Client: The target is bacterial D-aminoacyl-tRNA deacylase: MRVLIQRVRSASVSVYGERIGSIGNGALLFVGFTHRDCEKAVTELASKTVNLRIFPDEQGRLQHSLIDVGGEILAVPQFTLYASTNRGRRPDFTHALAPDQASDLFDKFVFALDRVANRPIATGKFGTDMKVNLENDGPFTVMLAREPTD

The starting minibinder is: GQEGKPYKLEYGEYPDGALMVIVTYIAKDEAPVKILEKLVKLLREEGMKLFAMIIVQKNPNYILIVADIYISDRAGRTADEVAELTEKYLDELN

Computed backbone of the complex, before any changes:
């Protein structure tokens, strides 16, 4: 399981021209799943995401978490995070969990985020055309990963 | 070939035969969003079952625009045929 964290000044998700989720200062999370990802990975990455110190103090040092700054969270599934490239324009999705198979894990991740952040989590809507807008804060981007074991 | 085109196209297959098509623009405005919305509509009109996520990332000097198009039913086309059709539509729309 992989979580790509982008620090944002704002982010939103729209479906058919209607904004269904919107955040100010906080983080946009792109979330990808691989085969044999388990619920333990979901809960561990949710906790790690909200506690990661990605926000600067007054001296510019990265000292504060999403919880510390009261940052808002928008989470969207990203089915390309497990794509690997050999050459050209054909990425290999062998290790990526397909959207139909990933939706339950994604819902569990959103639930876990809600519990650890103790705040509503903005999300998109599966199976619809989504438009995601963001304004970077920085930029600052980091990826967290919990790979399944045999 | 993608040399000199305003977009980059990438595509790959899932183990179950679903297809991901990824179209990327680095642009000065959001005009590519309408092109990508029209592309999604055209691919559906070809009989494909799909949904898309269009990501618009605003930066100081450019806008990054990415469409992730997940195709669960290719209406009997190979991955390469879908990619060629997508390039054809994108070239017509730009």
């Amino acid at each position: 399981m992989r979580v790509l964290i982008q620090r944002v000044r704002s982010a939103s998700v729209s479906v058919y021209g209607e904004r269904i989720g919107s955040i100010g200062n906080g983080a946009l999370l792109f979330v990808g799943f691989t085969h044999r990802d388990c619920e333990k990975a979901v809960t561990e990455l949710a906790s790690k995401t909200v506690n990661l110190r990605i926000f600067p103090d007054e001296q510019g040092r990265l000292q504060h978490s999403l919880i510390d700054v009261g940052g808002e969270i928008l989470a969207v599934p990203q089915f390309t995070l497990y794509a690997s490239t050999n050459r050209g324009r054909r990425p290999d999705f062998t290790h990526a969990l397909a959207p139909d198979q990933a939706s339950d894990l994604f819902d569990k991740f959103v639930f876990a985020l809600d519990r650890v952040a103790n705040r509503p989590i903005a999300t998109g809507k599966f199976g619809t055309d989504m438009k995601v807008n963001l304004e970077n804060d920085g930029p600052f981007t980091v990826m967290l990963a919990r790979e399944p074991t045999d | 070939g993608q040399e000199g085109k305003p977009y980059k196209l990438e595509y790959g297959e899932y183990p179950d035969g679903a297809l991901m098509v990824i179209v990327t623009y680095i642009a000065k405005d959001e005009a590519p969003v309408k092109i990508l919305e029209k592309l999604v509509k055209l691919l559906r009109e070809e009989g494909m079952k799909l949904f898309a996520m269009i990501i618009v990332q605003k930066n100081p000097n450019y806008i990054l625009i990415v469409a992730d198009i997940y195709i669960s039913d290719r209406a009997g086309r190979t991955a390469d045929e879908v990619a060629e059709l997508t390039e054809k539509y994108l070239d017509e729309l730009n």

Consultant: The structures and binding effects here, however plausible, are computed predictions rather than measurements.

Client: Which way does Y70S/E87S shift the binder's predicted affinity?

Consultant: Downward, so the starting design remains the parent. Binder Y70 rests against target P99, which serine hardly reaches. Hydrogen bonds to target F79 and Q6 also disappear. Position 87 has no lasting contact either way, so the lost ring is the likelier cause.

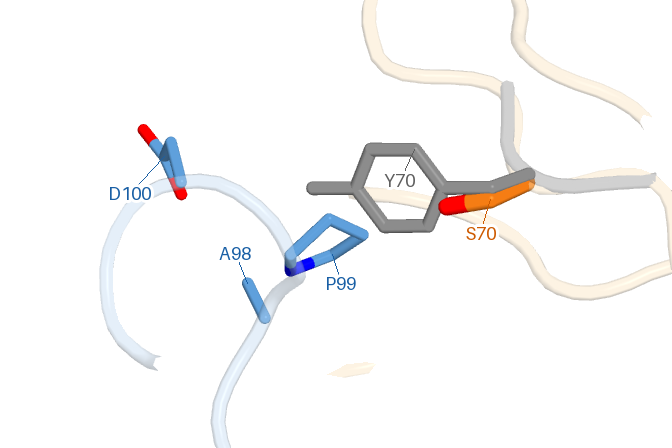
Y70S near target A98, P99 and D100, with the old side chain gray, the new orange and target residues blue. Dashes in these pictures mark polar contacts in a single prediction; a bond that most other predictions lack is treated as absent in the text.

Client: Is Y14F/Q57E predicted to bind worse than the parent?

Consultant: No, better, and it becomes the parent. Binder F14 gives up a hydrogen bond to the target's F79 backbone but stays against F93 and A96. Binder E57 keeps the hydrogen bond to target Q6 and adds one to N136, while binder E13 gains a backbone bond to target F93. Either change could be responsible.

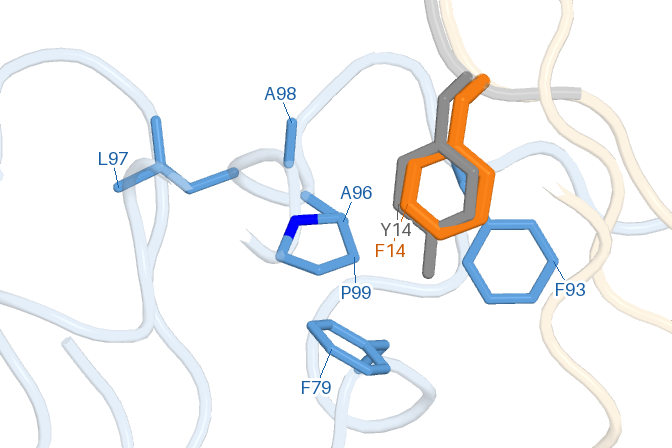
Y14F beside target F79, F93 and A96.

Client: Assume Y11F/V40I/I55N/D80H is introduced. Is binding predicted to drop?

Consultant: No, it stays about level, and the parent is kept. Binder positions 11 and 80 lose their hydrogen bond and salt bridge to target R90, while binder N55 still meets target F30. Those R90 bonds may be dispensable, or offset by gains such as a salt bridge from binder E30 to target K131.

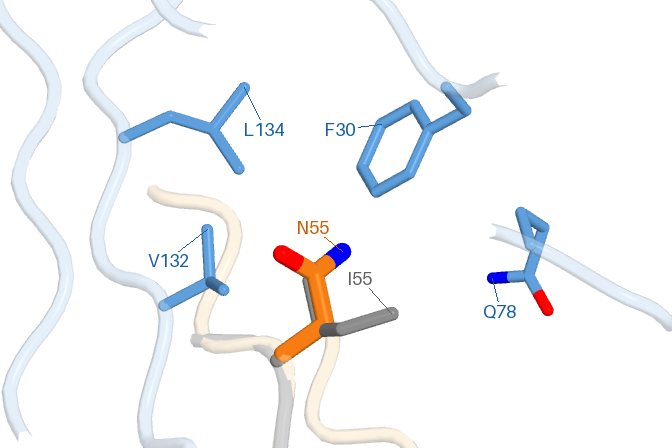
I55N beside target F30, V132 and L134.

Client: Pick the word for predicted binding with M53P/E57G: stronger or weaker?

Consultant: Weaker. Binder M53 nestles against target V76, M130 and V132, whereas proline reaches only M130. Glycine forfeits the hydrogen bonds to target Q6 and N136. Both replacements generally suit strands poorly, which may explain why binder A52 loses its backbone bond to target M130.

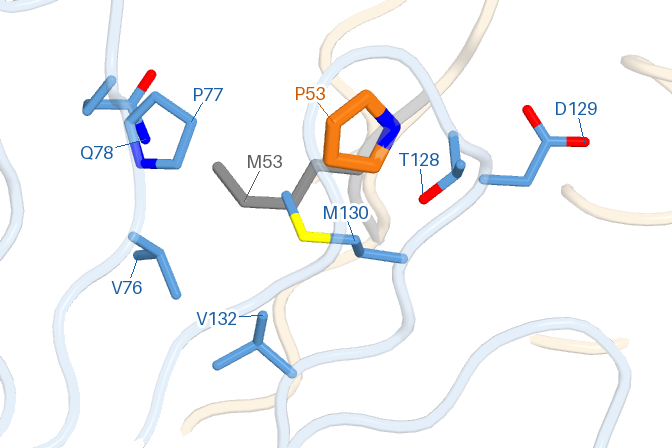
M53P among target V76, M130 and V132.

Client: Predict the direction in which E37R/R44Y shifts affinity.

Consultant: Downward; affinity likely drops. Binder R37 puts a positive charge near target K131, and Y44 abandons the salt bridge to target D129. Added repulsion and lost attraction plausibly both contribute.

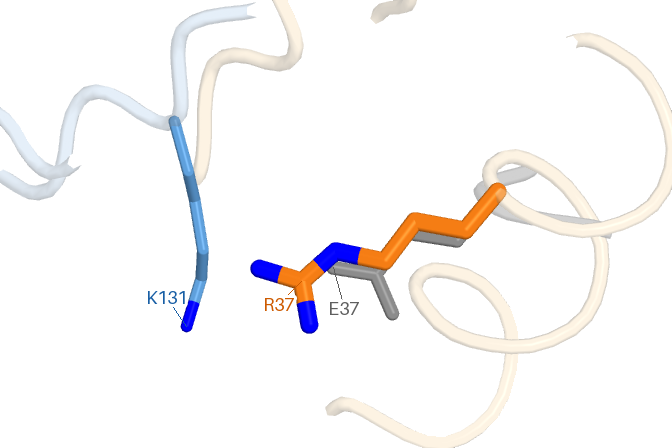
E37R next to target K131.

Client: Is A52K/I54K worse at binding than the parent?

Consultant: Yes, it is predicted to be worse. Yet the backbone bonds to target M130 and V132 survive, and binder K52 adds a salt bridge to target D129. The contacts don't explain the decline, though placing binder K54 against target K131 may be electrostatically costly.

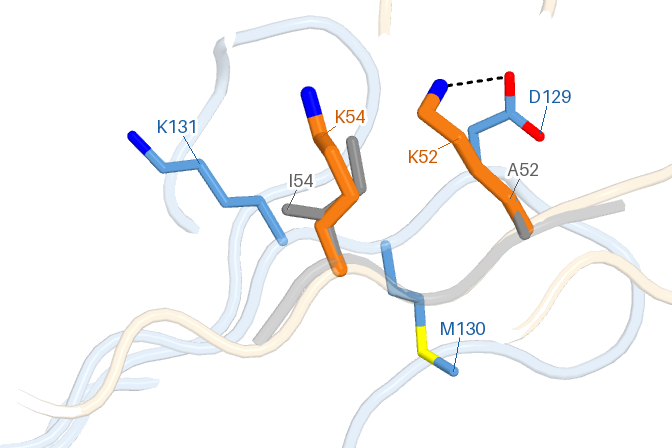
A52K/I54K along target D129, M130 and K131.

Client: Suppose R44Q/I55T/E57P/D80E goes in. Is binding predicted to drop?

Consultant: Yes, sharply. Binder Q44 loses the salt bridge to target D129, and P57 loses the hydrogen bonds to target Q6 and N136. Proline may also distort the pairing strand. Binder T55 still meets target F30 and E80 still pairs with target R90, making those changes less suspect.

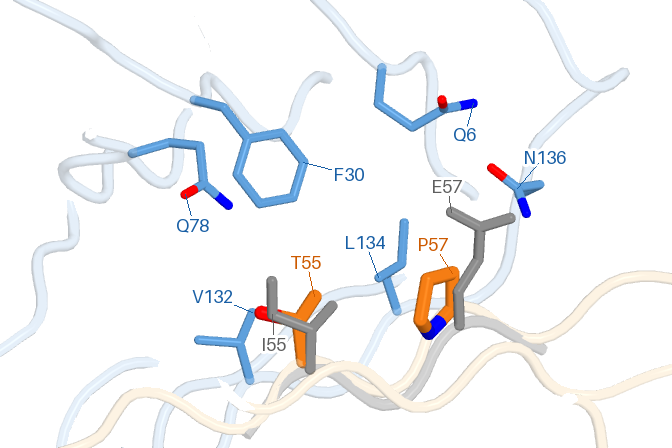
I55T/E57P near target Q6, F30, L134 and N136.

Client: Stronger or weaker: what is expected of M20L/Y70L?

Consultant: Weaker. Binder M20 spans target F79 and F93, but leucine reaches only F93. Although binder L70 touches target F79 and P99, binder F51 loses P99 and E13 loses its backbone bond. Shape seems to matter here as well as hydrophobicity.

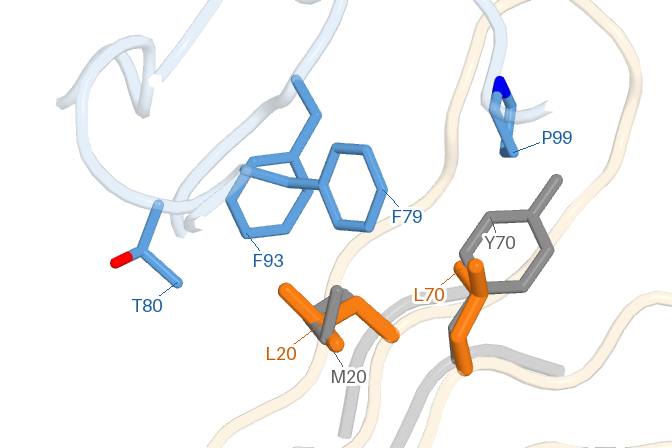
M20L/Y70L beside target F79, F93 and P99.

Client: Which way should D16N/L64Q move affinity?

Consultant: Upward; affinity likely rises, and this becomes the parent. Binder position 16 only grazes target A98 before and after, and position 64 makes no stable contact, so the interface offers no clear explanation.

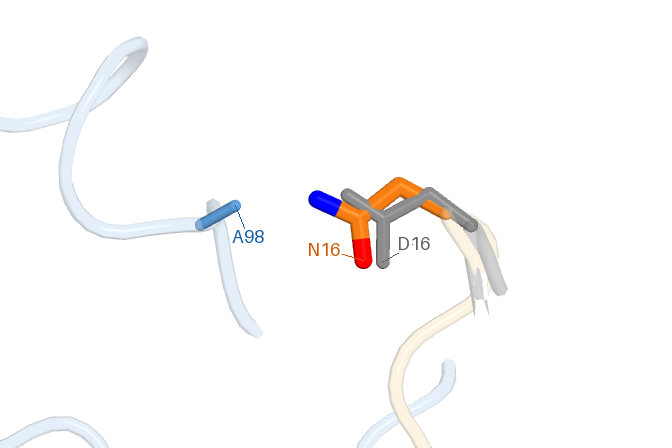
D16N near target A98.

Client: Does V56I/Y89K bind worse than this parent?

Consultant: No, it is modelled as roughly equivalent and isn't kept. Binder I56 retains the backbone bonds to target V132 and L134 and extends its packing from N133 to K131. Binder E37 gains a salt bridge to that lysine, while position 89 stays out of contact.

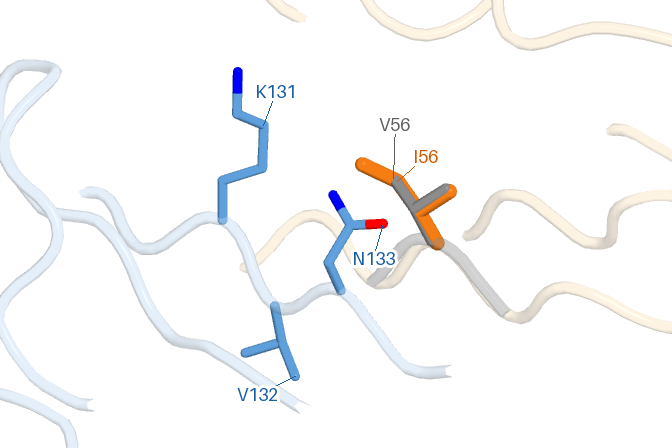
V56I beside target K131, V132 and N133.

Client: Assume Q2N/A27P/V56I/R77Y is introduced. Does predicted binding fall?

Consultant: No, it rises, and all four changes carry forward. Binder I56 and E37 again pick up target K131. The other changes lie in loops without persistent target contacts. Since V56I brings no net gain in the previous step, its companions probably matter, perhaps through the binder's own fold.

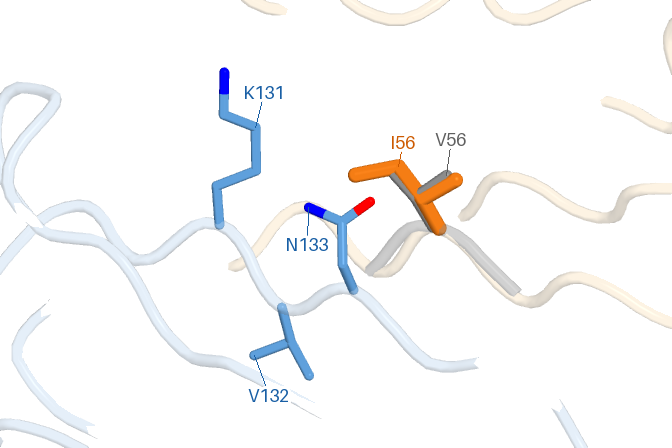
V56I facing target K131, V132 and N133.

Client: Pick the word for G12A/E13Q/F51L/I54A: stronger or weaker?

Consultant: Much weaker, by prediction. Binder L51 keeps target G127 and T128 but loses P99, which phenylalanine reaches. Binder A54 preserves its backbone bonds and A12 gains packing against target F93, but the bonds from binder N59 to target N136 and binder D80 to target R90 vanish. The missing ring is one plausible cause.

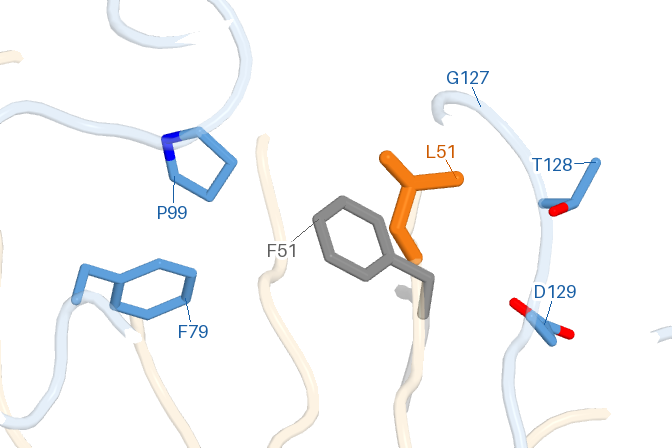
F51L near target P99, G127 and T128.

Client: Predict how L9I/M20F/V33I/F51S shifts affinity.

Consultant: Downward; it likely drops a long way. Binder S51 merely brushes target G127 and T128 and loses P99. Binder F20 retains target F79 and F93, and positions 9 and 33 remain peripheral. That points toward losing F51, though the bulkier F20 could also hurt.

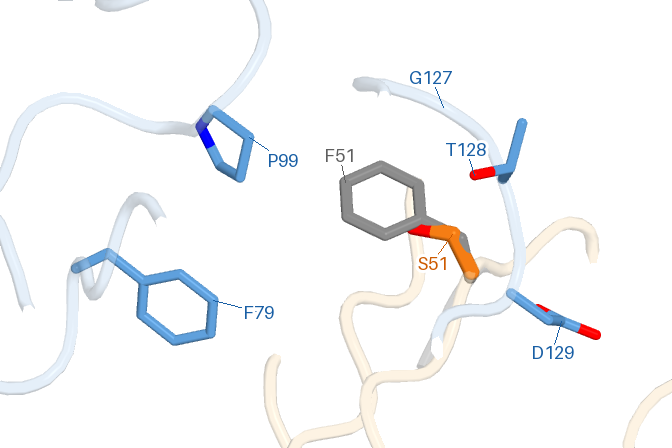
F51S near target P99, G127, T128 and D129.

Client: Is F14I/D68N expected to bind worse than the parent?

Consultant: Yes, far worse. Binder F14 covers target F79, F93, A96 and A98, while isoleucine misses both alanines. Binder N68 still hydrogen-bonds to target Q78, but without aspartate's charge. Reduced coverage, a weaker polar interaction or both could account for it.

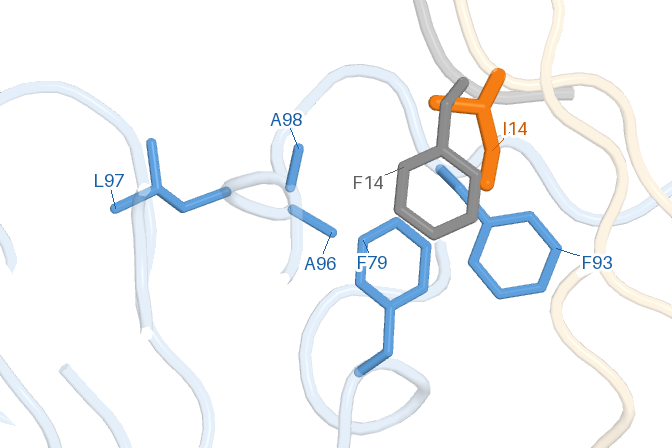
F14I among target F79, F93, A96 and A98.

Client: With F14V/F51Y/E57F/N59Q, is binding predicted to drop?

Consultant: Yes, steeply. Binder V14 retains only target F79, and Y51 only target G127. Binder positions 57 and 59 both lose their hydrogen bonds to target N136. New packing between binder F57 and target F30 apparently cannot compensate.

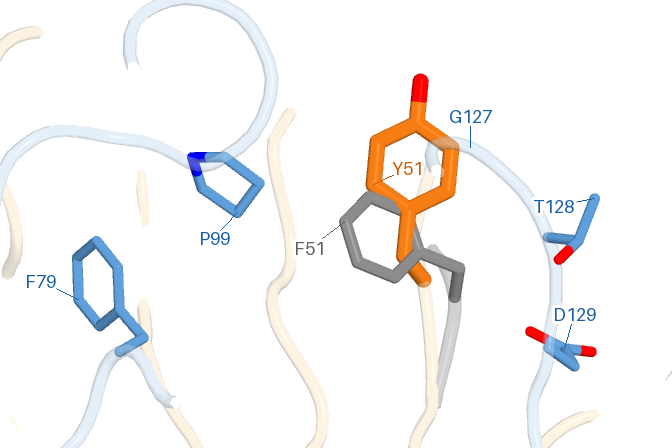
F51Y beside target P99, G127 and T128.

Client: Stronger or weaker for E13Y/M20F/L50I/D68N?

Consultant: Predicted binding is much weaker. Binder Y13 gains a backbone bond to target F93 and F20 adds target T80, while binder F51 loses target T128. Binder I50 skims target D129, and N68 keeps target Q78. These contacts hardly explain so large a fall. M20F and D68N each recur in large declines, but neither is tested alone.

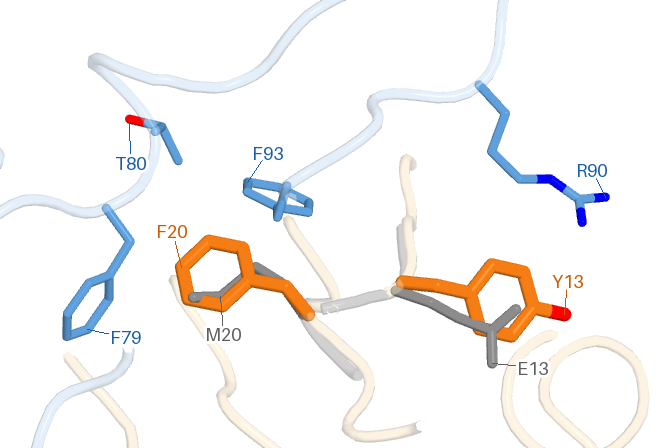
M20F/E13Y near target F79, T80, R90 and F93.

Client: Which design comes out best overall?

Consultant: The one combining Y14F/Q57E, D16N/L64Q and Q2N/A27P/V56I/R77Y. It is predicted to bind far better than the start, with a confidently modelled interface: GNEGKPYKLEYGEFPNGALMVIVTYIPKDEAPVKILEKLVKLLREEGMKLFAMIIIEKNPNYIQIVADIYISDRAGYTADEVAELTEKYLDELN

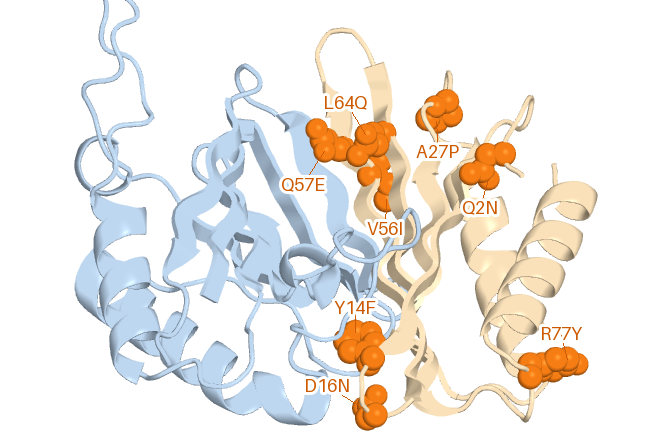
The final complex, with the target pale blue, the binder pale orange and side chains that differ from the start as orange spheres.

Client: What does this target want from a binder?

Consultant: The predictions favor a strand whose backbone, at binder positions 52, 54, 56 and 58, pairs with target M130, V132 and L134. Around it they favor well-fitted hydrophobic side chains: binder F14 and M20 against target F79 and F93, aromatic F51 and Y70 against target P99, and M53 against target V76, M130 and V132.

The favored polar partners are binder E57 and N59 for target N136, D68 for target Q78, positive R44 for target D129, and negative E37 for target K131. Binder position 55 and the bonds to target R90 look more forgiving.

The predictions argue against proline or glycine in the pairing strand, positive charge beside target K131, shrinking the binder's aromatics at 14, 51 and 70, and replacing its M20 or D68. Because every step combines changes, each of these single-position preferences remains an inference.